# Side-chain swaps in a helical minibinder against a Dawidia YCII-related protein

The starting design was an 81-residue, three-helix minibinder that lay with its first helix across a YCII-related domain-containing protein from Dawidia.

Target sequence: MKTIIRTATLWGVICLAHFSLLAQKTSPSSTTKQTNTMKEYVLIMRINPAPLAPDDLTDVRAKWKKVVDDWTAREIFVISNQIVQEGVVVSGREGTARPGSIASDGLRIVSTINIRAVSLEEAATLAKVVPLLEYGGTVEIREKLN

Starting binder sequence: SLTPGEREVEDLYARLIHYLAFQPDISDELFAELAAEIQEFRERILASGEDDPEEIRARFRALRERIQAEIRRAREEAARQ

Predicted complex (target, then binder):
């Protein structure tokens, strides 16, 4: 019995070798599906550099608080990184440093947000509620490798 | 049209106000207080006639650092509650 269990700790069950005391409880390799494995995605928030009117600031803030509260309650929210827009671009073989940032279509990065989702498609669906989209901003989504 | 200094002021103002608006965990009272502080600062720089972009950037950097410190203190205070 233990020899078979030890053999079953082969390659695919090496991680499970530590728990092989109760052979009856281990289902033999019928591990069909990881259909709900959560991944982490980075949302790169870019906004139009033009100032928002006061009423638009109030609207953006209120909507953003609701989104973050909802994502937190649903365990979607991981972390946000608020970044300053003064920066340096280092480029070229010599590593030349120049003040500024790289804009995308005239939009500037204002933050990154990490979220949990099962797929890029779900992350994109979640991102649709981000308020900056109403003001000409964009959300770029990239899977975080662990 | 805006002078170079005025353009710098408007750009830095927009960046700082956007930074503040995207802070998800500050109170409405703190947001209103900080937004008013940023607006008053902008008005004072414009009224001063300062047109040197390096001086304008230095003043806005100092303001941003003060704003960040106030937000950090508020977060630490909330964490102790």
């Amino acid at each position: 019995m233990k020899t078979i269990i030890r053999t079953a700790t082969l390659w695919g069950v090496i991680c499970l070798a530590h728990f092989s005391l109760l052979a009856q409880k281990t289902s033999p390799s019928s591990t069909t599906k990881q259909t709900n494995t959560m991944k982490e995605y980075v949302l790169i928030m870019r906004i139009n550099p033009a100032p928002l009117a006061p009423d638009d600031l109030t609207d953006v803030r209120a909507k953003w608080k609701k989104v973050v509260d909802d994502w937190t309650a649903r365990e979607i929210f991981v972390i946000s990184n608020q970044i300053v827009q003064e920066g340096v671009v280092v480029s070229g073989r010599e590593g030349t440093a120049r003040p500024g940032s790289i804009a995308s279509d005239g939009l500037r990065i204002v933050s990154t947000i990490n979220i949990r989702a099962v797929s890029l498609e779900e992350a994109a669906t979640l991102a649709k509620v981000v308020p900056l989209l109403e003001y000409g901003g964009t959300v770029e989504i990239r899977e975080k490798l662990n | 049209s805006l002078t170079p200094g005025e353009r710098e002021v408007e750009d830095l103002y927009a960046r700082l106000i956007h930074y503040l608006a995207f802070q998800p965990d500050i109170s409405d009272e703190l947001f209103a207080e900080l937004a008013a502080e940023i607006q008053e600062f902008r008005e004072r720089i414009l009224a001063s006639g300062e047109d040197d972009p390096e001086e304008i950037r230095a003043r806005f950097r100092a303001l941003r650092e003060r704003i960040q410190a106030e937000i950090r203190r508020a977060r630490e205070e909330a964490a102790r509650q």

Along binder helix 1, Y13 and A14 met target P51, I17 and A21 met target L57, and H18 sat among target I47, P49 and L52. Binder F22 reached a hydrophobic patch formed by target I47, V60, W64 and L132. The following loop and helix 2 gathered around target R61, and salt bridges joined binder D11, D28 and R64 to target R108, R61 and E86, respectively.

Binding was never measured, and every structure and outcome here is a computed prediction. Each mutant was built on the template, meaning the best design up to that point.

## Mutant 1

Q23→R left the prediction essentially unchanged. In the loop after helix 1, the glutamine had hydrogen-bonded to target Q82, whereas the arginine simply rested against it. The binder moved, and its L20 gained a backbone hydrogen bond to target R61, so one bond may have offset the other. The swap was not kept.

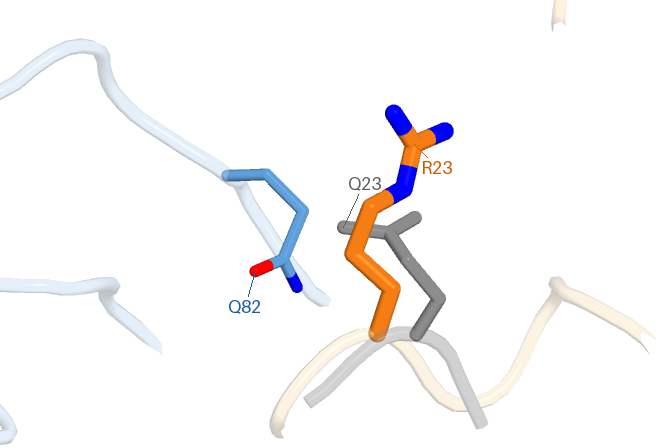
Q23→R beside target Q82, with the old side chain in gray, the new one in orange and the target in blue. The close-ups each come from a single predicted structure, whose polar contacts are dashed; a bond that most other predictions lack is treated as absent in the text.

## Mutant 2

H18→N + Y19→G + I26→Q performed about as well as the template in silico and was set aside. Binder N18 traded the histidine's packing for a hydrogen bond to the backbone of target A50. Position 19 stayed marginal, and Q26 preserved the backbone bond to target R61. As the binder resettled, its D11 lost the salt bridge to target R108 while its R15 gained one to target E86, suggesting that gains and losses roughly cancelled.

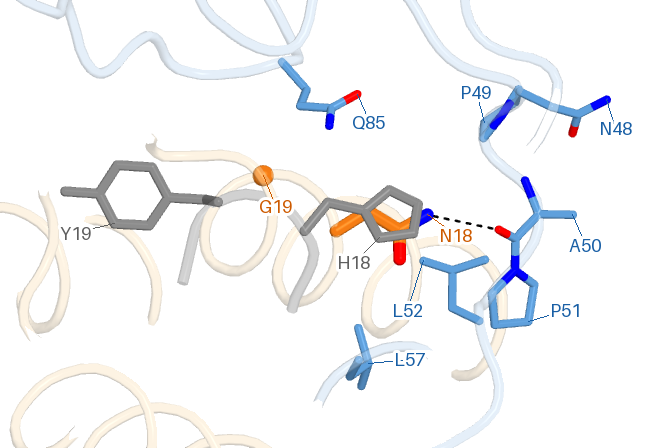
H18→N and Y19→G, with target residues N48 through L52, L57 and Q85.

## Mutant 3

D28→K came out behind in the prediction. The aspartate on helix 2 had formed a salt bridge with target R61, and the mutant could not be placed reliably on the target. A lysine there probably turned an attraction into a repulsion between two positive charges.

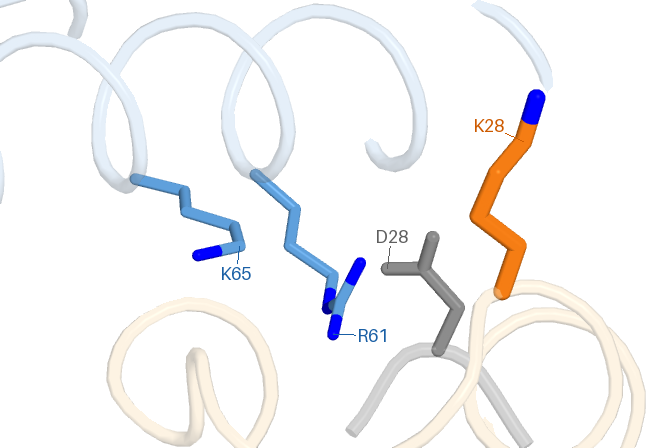
D28→K with target R61 and K65.

## Mutant 4

With E10→V, the predicted outcome hardly moved, and the template was retained. Neither glutamate nor valine at this helix 1 position touched the target consistently, which may explain the indifference even though the binder's placement changed.

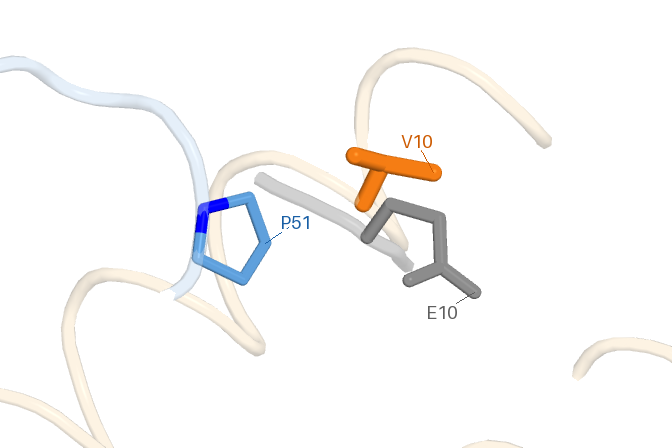
E10→V near target P51.

## Mutant 5

F22→V + Q23→E + F31→M underperformed in silico. In the template, F22 had occupied the hydrophobic patch around target W64, Q23 had hydrogen-bonded to target Q82, and F31 had lain against target R61. The mutant gave no trustworthy arrangement. Valine may be too short to reach the patch, but the three swaps could not be judged separately.

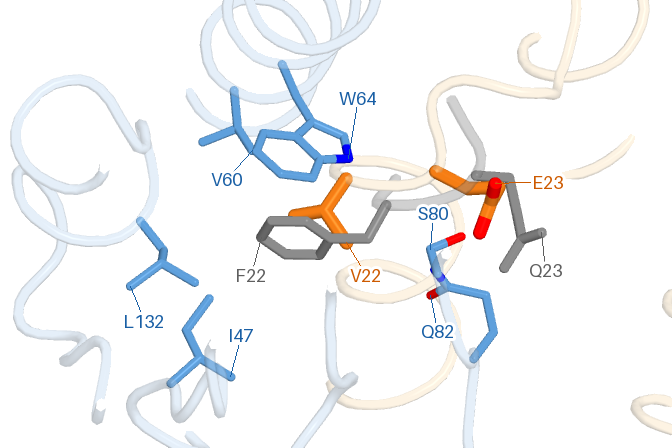
F22→V and Q23→E laid onto the template's pose, with target I47, V60, W64, Q82 and L132.

## Mutant 6

I17→T came out far ahead in the prediction and became the template. Both side chains, on helix 1, touched target L57, so the local contact did not explain the gain. The binder repositioned, bringing its Y19 against target I83 and its F31 against target T58, while its F22 exchanged target I47 for M45. Threonine is branched like isoleucine but smaller, and may have let the helix settle more favorably.

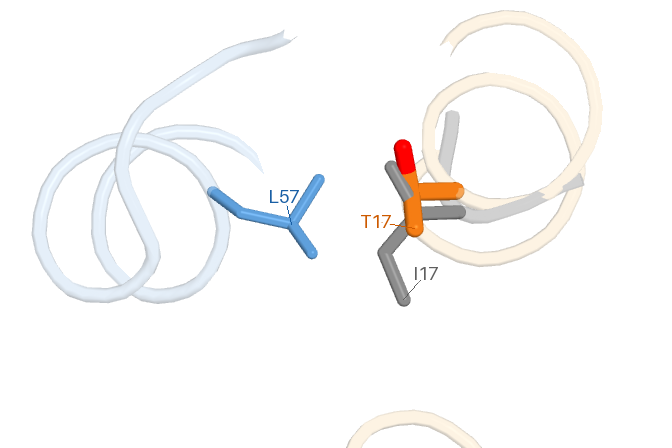
I17→T next to target L57.

## Mutant 7

H18→Y was expected to enhance affinity and was carried forward. The tyrosine kept the histidine's contacts with target I47 and L52, but gave up target P49 and a hydrogen bond to the A50 backbone. In the adjusted pose, binder E10 reached target P51, and binder D11 and A14 reached target P49. Broader coverage of this proline-rich loop plausibly outweighed the losses, which included the hydrogen bond from binder Q23 to target Q82 and the salt bridge from binder R64 to target E86.

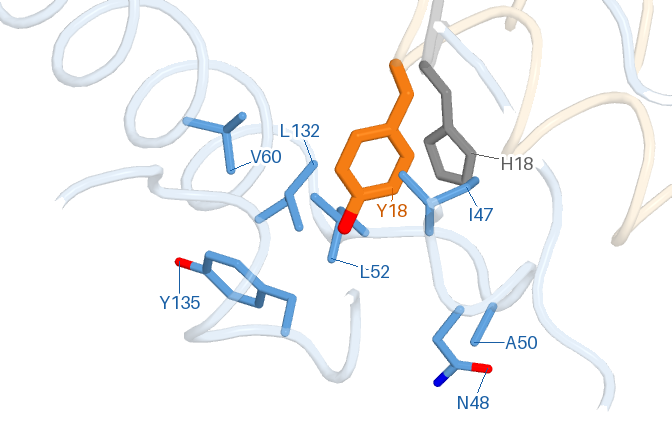
H18→Y among target I47, A50, L52, V60, L132 and Y135.

## Mutant 8

Y18→D + I26→V + R42→K fell far behind in the prediction, and no dependable complex emerged. Binder R42, on helix 2, had made no lasting target contact, and I26 had bonded to target R61 through its backbone. The likeliest cause, though not isolated, was replacing an aromatic ring with a short, charged side chain beside nonpolar target I47 and L52.

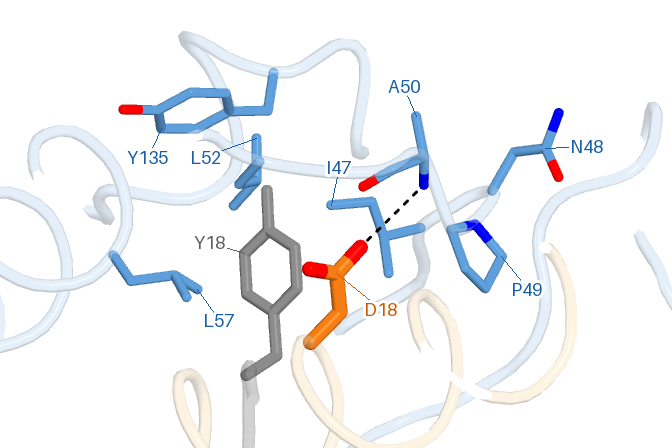
Y18→D with target I47, P49, L52, L57 and Y135.

## Mutant 9

A14→N + R15→A + Y18→F was expected to reduce affinity sharply. On helix 1, N14 hydrogen-bonded to the backbone of target N48 but no longer touched target P49 or A50. Binder A15 lacked the arginine's salt bridge to target E86, although binder R64 picked up that partner, and F18 added target V60. The binder shifted, and looser packing along the target's proline-rich loop may have contributed, but no single swap could be blamed.

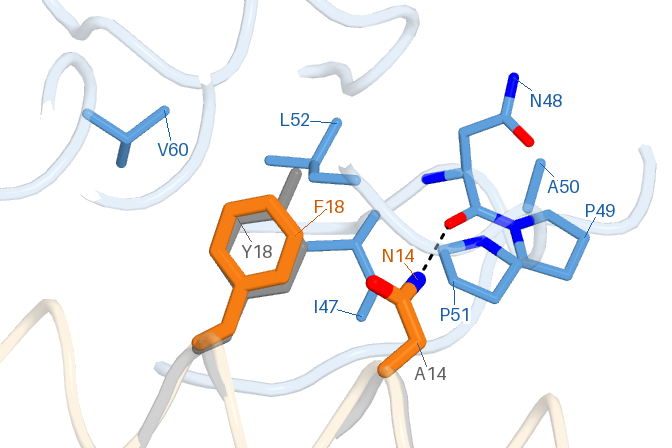
Y18→F and A14→N, with the old binder laid onto the new pose, beside target I47 through L52 and V60.

## Mutant 10

D11→E + F22→M + P24→S outperformed the template in silico and replaced it. The longer E11 kept the salt bridge to target R108 and also lay against that residue. Binder M22 lost the ring's contacts with target M45 and L132, but stayed on target W64 and added a backbone hydrogen bond to it. In the binder's loop, S24 touched only target K65, while Q23 gained a backbone bond to target R61. The new bonds may have helped, though the credit belonged to the swaps as a group.

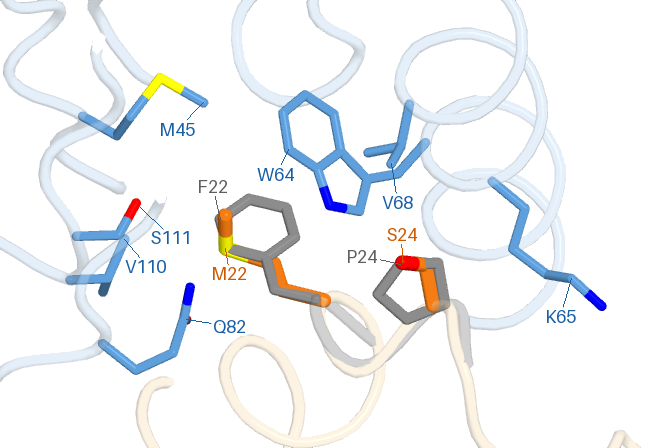
F22→M and P24→S with target M45, W64, K65, V68 and Q82.

## Mutant 11

A21→M underperformed by a wide margin in silico. Near the end of helix 1, the alanine had fitted against target L57 and R61, and methionine reached target V60 as well. Farther back, binder A14 lost target A50, and binder R15 left target I47 for Q85, I109 and V110. Extra bulk at a close approach probably disturbed the seating of the helix.

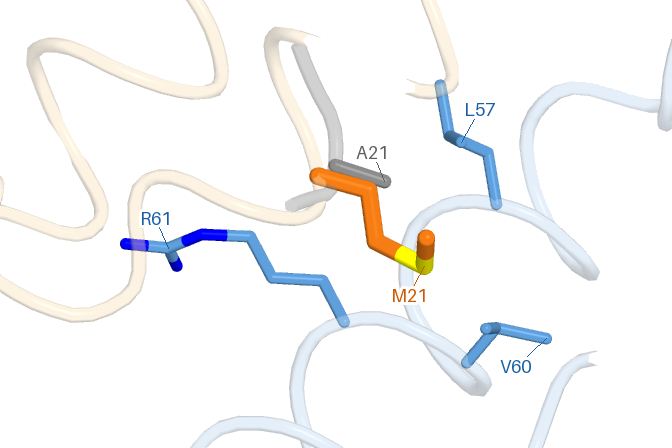
A21→M with target L57, V60 and R61.

## Mutant 12

E70→R made no appreciable difference to the prediction and was not adopted. Neither residue at this helix 3 position engaged the target, so the charge reversal was presumably too remote to matter.

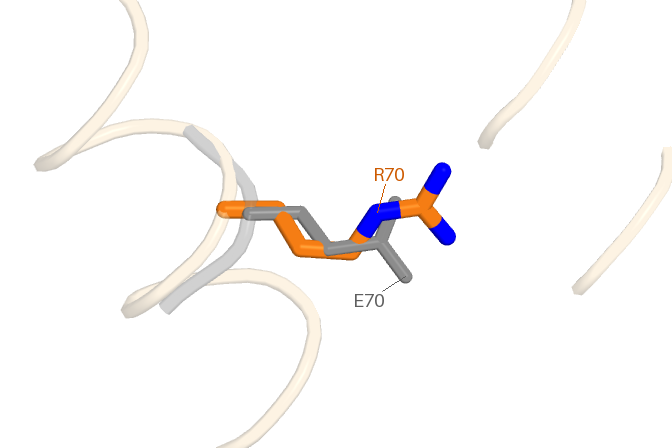
E70→R, with no target residue near enough to be drawn.

## Mutant 13

The swap I26→E was expected to reduce affinity. This loop residue kept its backbone hydrogen bond to target R61, so its own contact offered no explanation. The cost may have come from a change in the binder's placement, in which its R15 lost target I47 and E86 and its M22 lost the backbone bond to target W64.

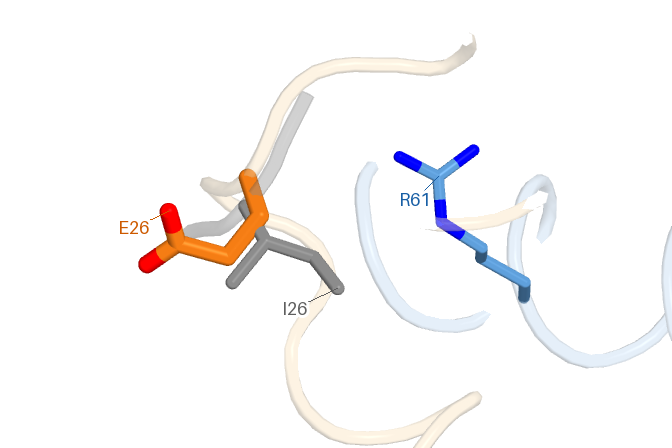
I26→E beside target R61.

## Mutant 14

Y19→F finished level with the template in silico, and tyrosine was retained. Both rings leaned from helix 1 onto target Q82, suggesting that the hydroxyl contributed little here.

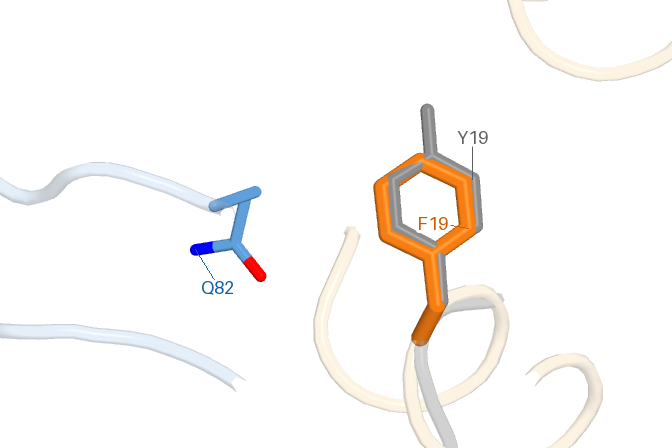
Y19→F beside target Q82.

## Mutant 15

A21→I came out far behind in the prediction. Like methionine, isoleucine added target V60 to the alanine's contacts with target L57 and R61. Binder Y18 gained a hydrogen bond to target S111, but binder A14 lost target P51, and binder R15 lost target I47 and E86. Two differently shaped hydrophobic residues had now fared alike, pointing to size as the problem.

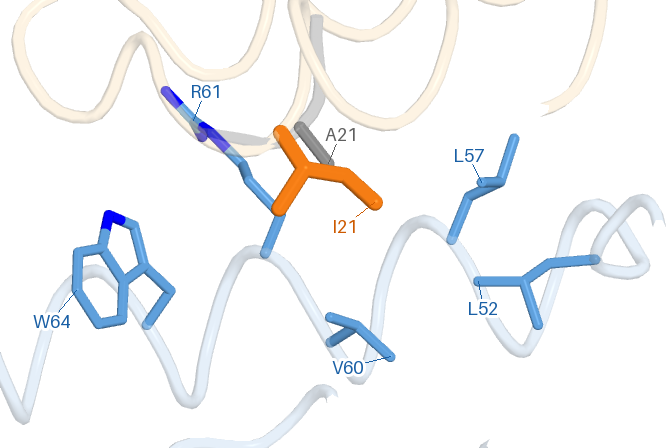
A21→I among target L52, L57, V60, R61 and W64.

## Mutant 16

For E11→D + A14→L + D28→S, a large reduction in affinity was expected. Binder D11 still paired with target R108, but S28 only grazed target R61, forfeiting the salt bridges to it and to K65. The bulkier L14 reached target I47, while binder E10 and Y13 came away from target P51. Lost charge pairing and crowding at the proline-rich loop were both plausible causes.

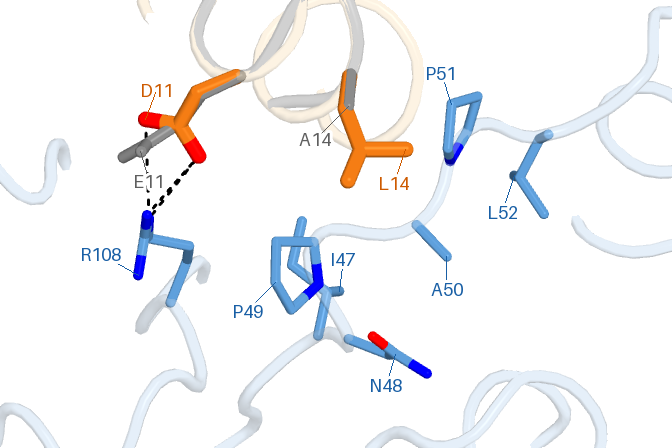
A14→L and E11→D, with the old binder laid onto the new pose, beside target I47 through L52 and R108.

## Mutant 17

Made alone, Y18→F underperformed in silico. The ring stayed on target I47 but left L52 for V110 and L132, and binder R15 lost its own contact with target I47. The tyrosine had shown no hydrogen bond to the target in the template, so its hydroxyl may have mattered for positioning the ring.

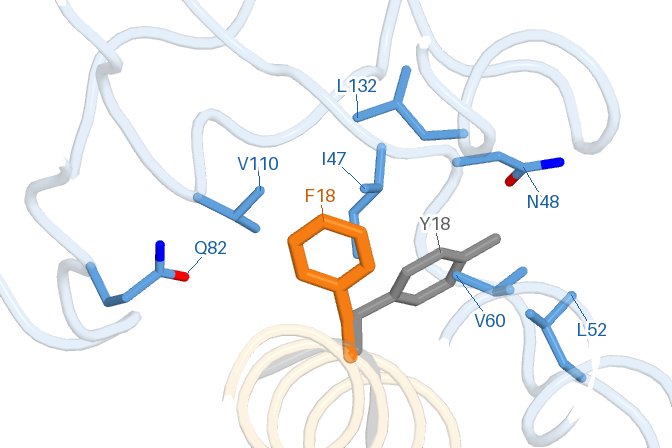
Y18→F with target I47, L52, V110 and L132.

## Mutant 18

The reversion Y18→H came out behind in the prediction. Histidine touched target I47 and V110 but not L52, and binder R15 again lost target I47. A restored salt bridge from binder R64 to target E86 did not make up the difference. As with phenylalanine, the shorter side chain seemed less able to span target I47 and L52 in this template.

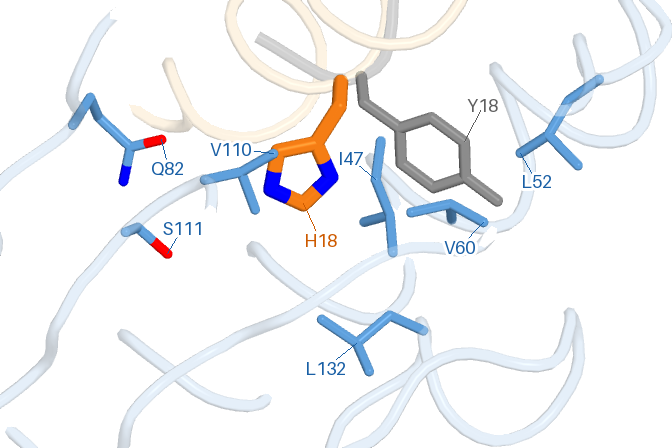
Y18→H with target I47, L52, V110 and S111.

## The final design and what the predictions favor

The best design was mutant 10, which carried D11→E + I17→T + H18→Y + F22→M + P24→S. It came out far ahead of the starting design, with a confidently predicted interface.

Final binder sequence: SLTPGEREVEELYARLTYYLAMQSDISDELFAELAAEIQEFRERILASGEDDPEEIRARFRALRERIQAEIRRAREEAARQ

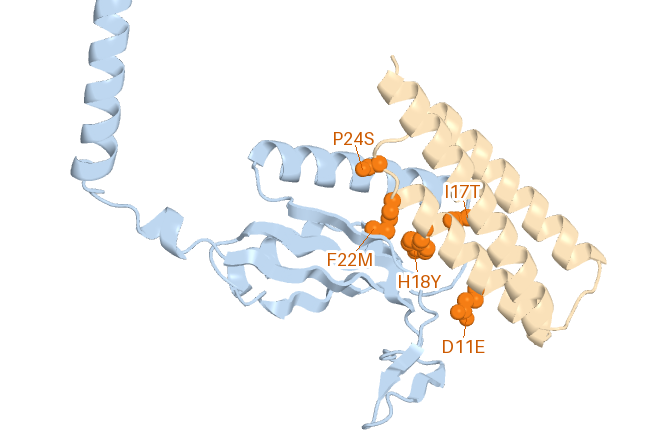
The final complex, with the target in pale blue, the binder in pale orange and the side chains changed from the start as orange spheres.

The predictions favored small side chains where helix 1 passed closest to the target: threonine at 17 and alanine at 21 against target L57, and probably alanine at 14 against target P49 to P51, although that position was only changed in combination. At 18, tyrosine beside target I47 and L52 was preferred to both phenylalanine and histidine. Methionine at 22 on target W64, serine at 24 and glutamate at 11 were favored as a set.

Around this core, the favored design matched the target's charges, with an acid at 11 for target R108, aspartate at 28 for target R61 and K65, and arginine at 15 for target E86. That arginine also touched target I47, a contact absent from every underperforming mutant of the final template and perhaps a sign of a well-seated helix. Target R61 was further held by binder F31 and the backbone of binder Q23 and I26.

The predictions argued against bulk at binder position 21, a positive charge at 28, and an acid at 26 or, less certainly, at 18. The single swaps at 10, 19, 23 and 70 were tolerated but brought no predicted gain.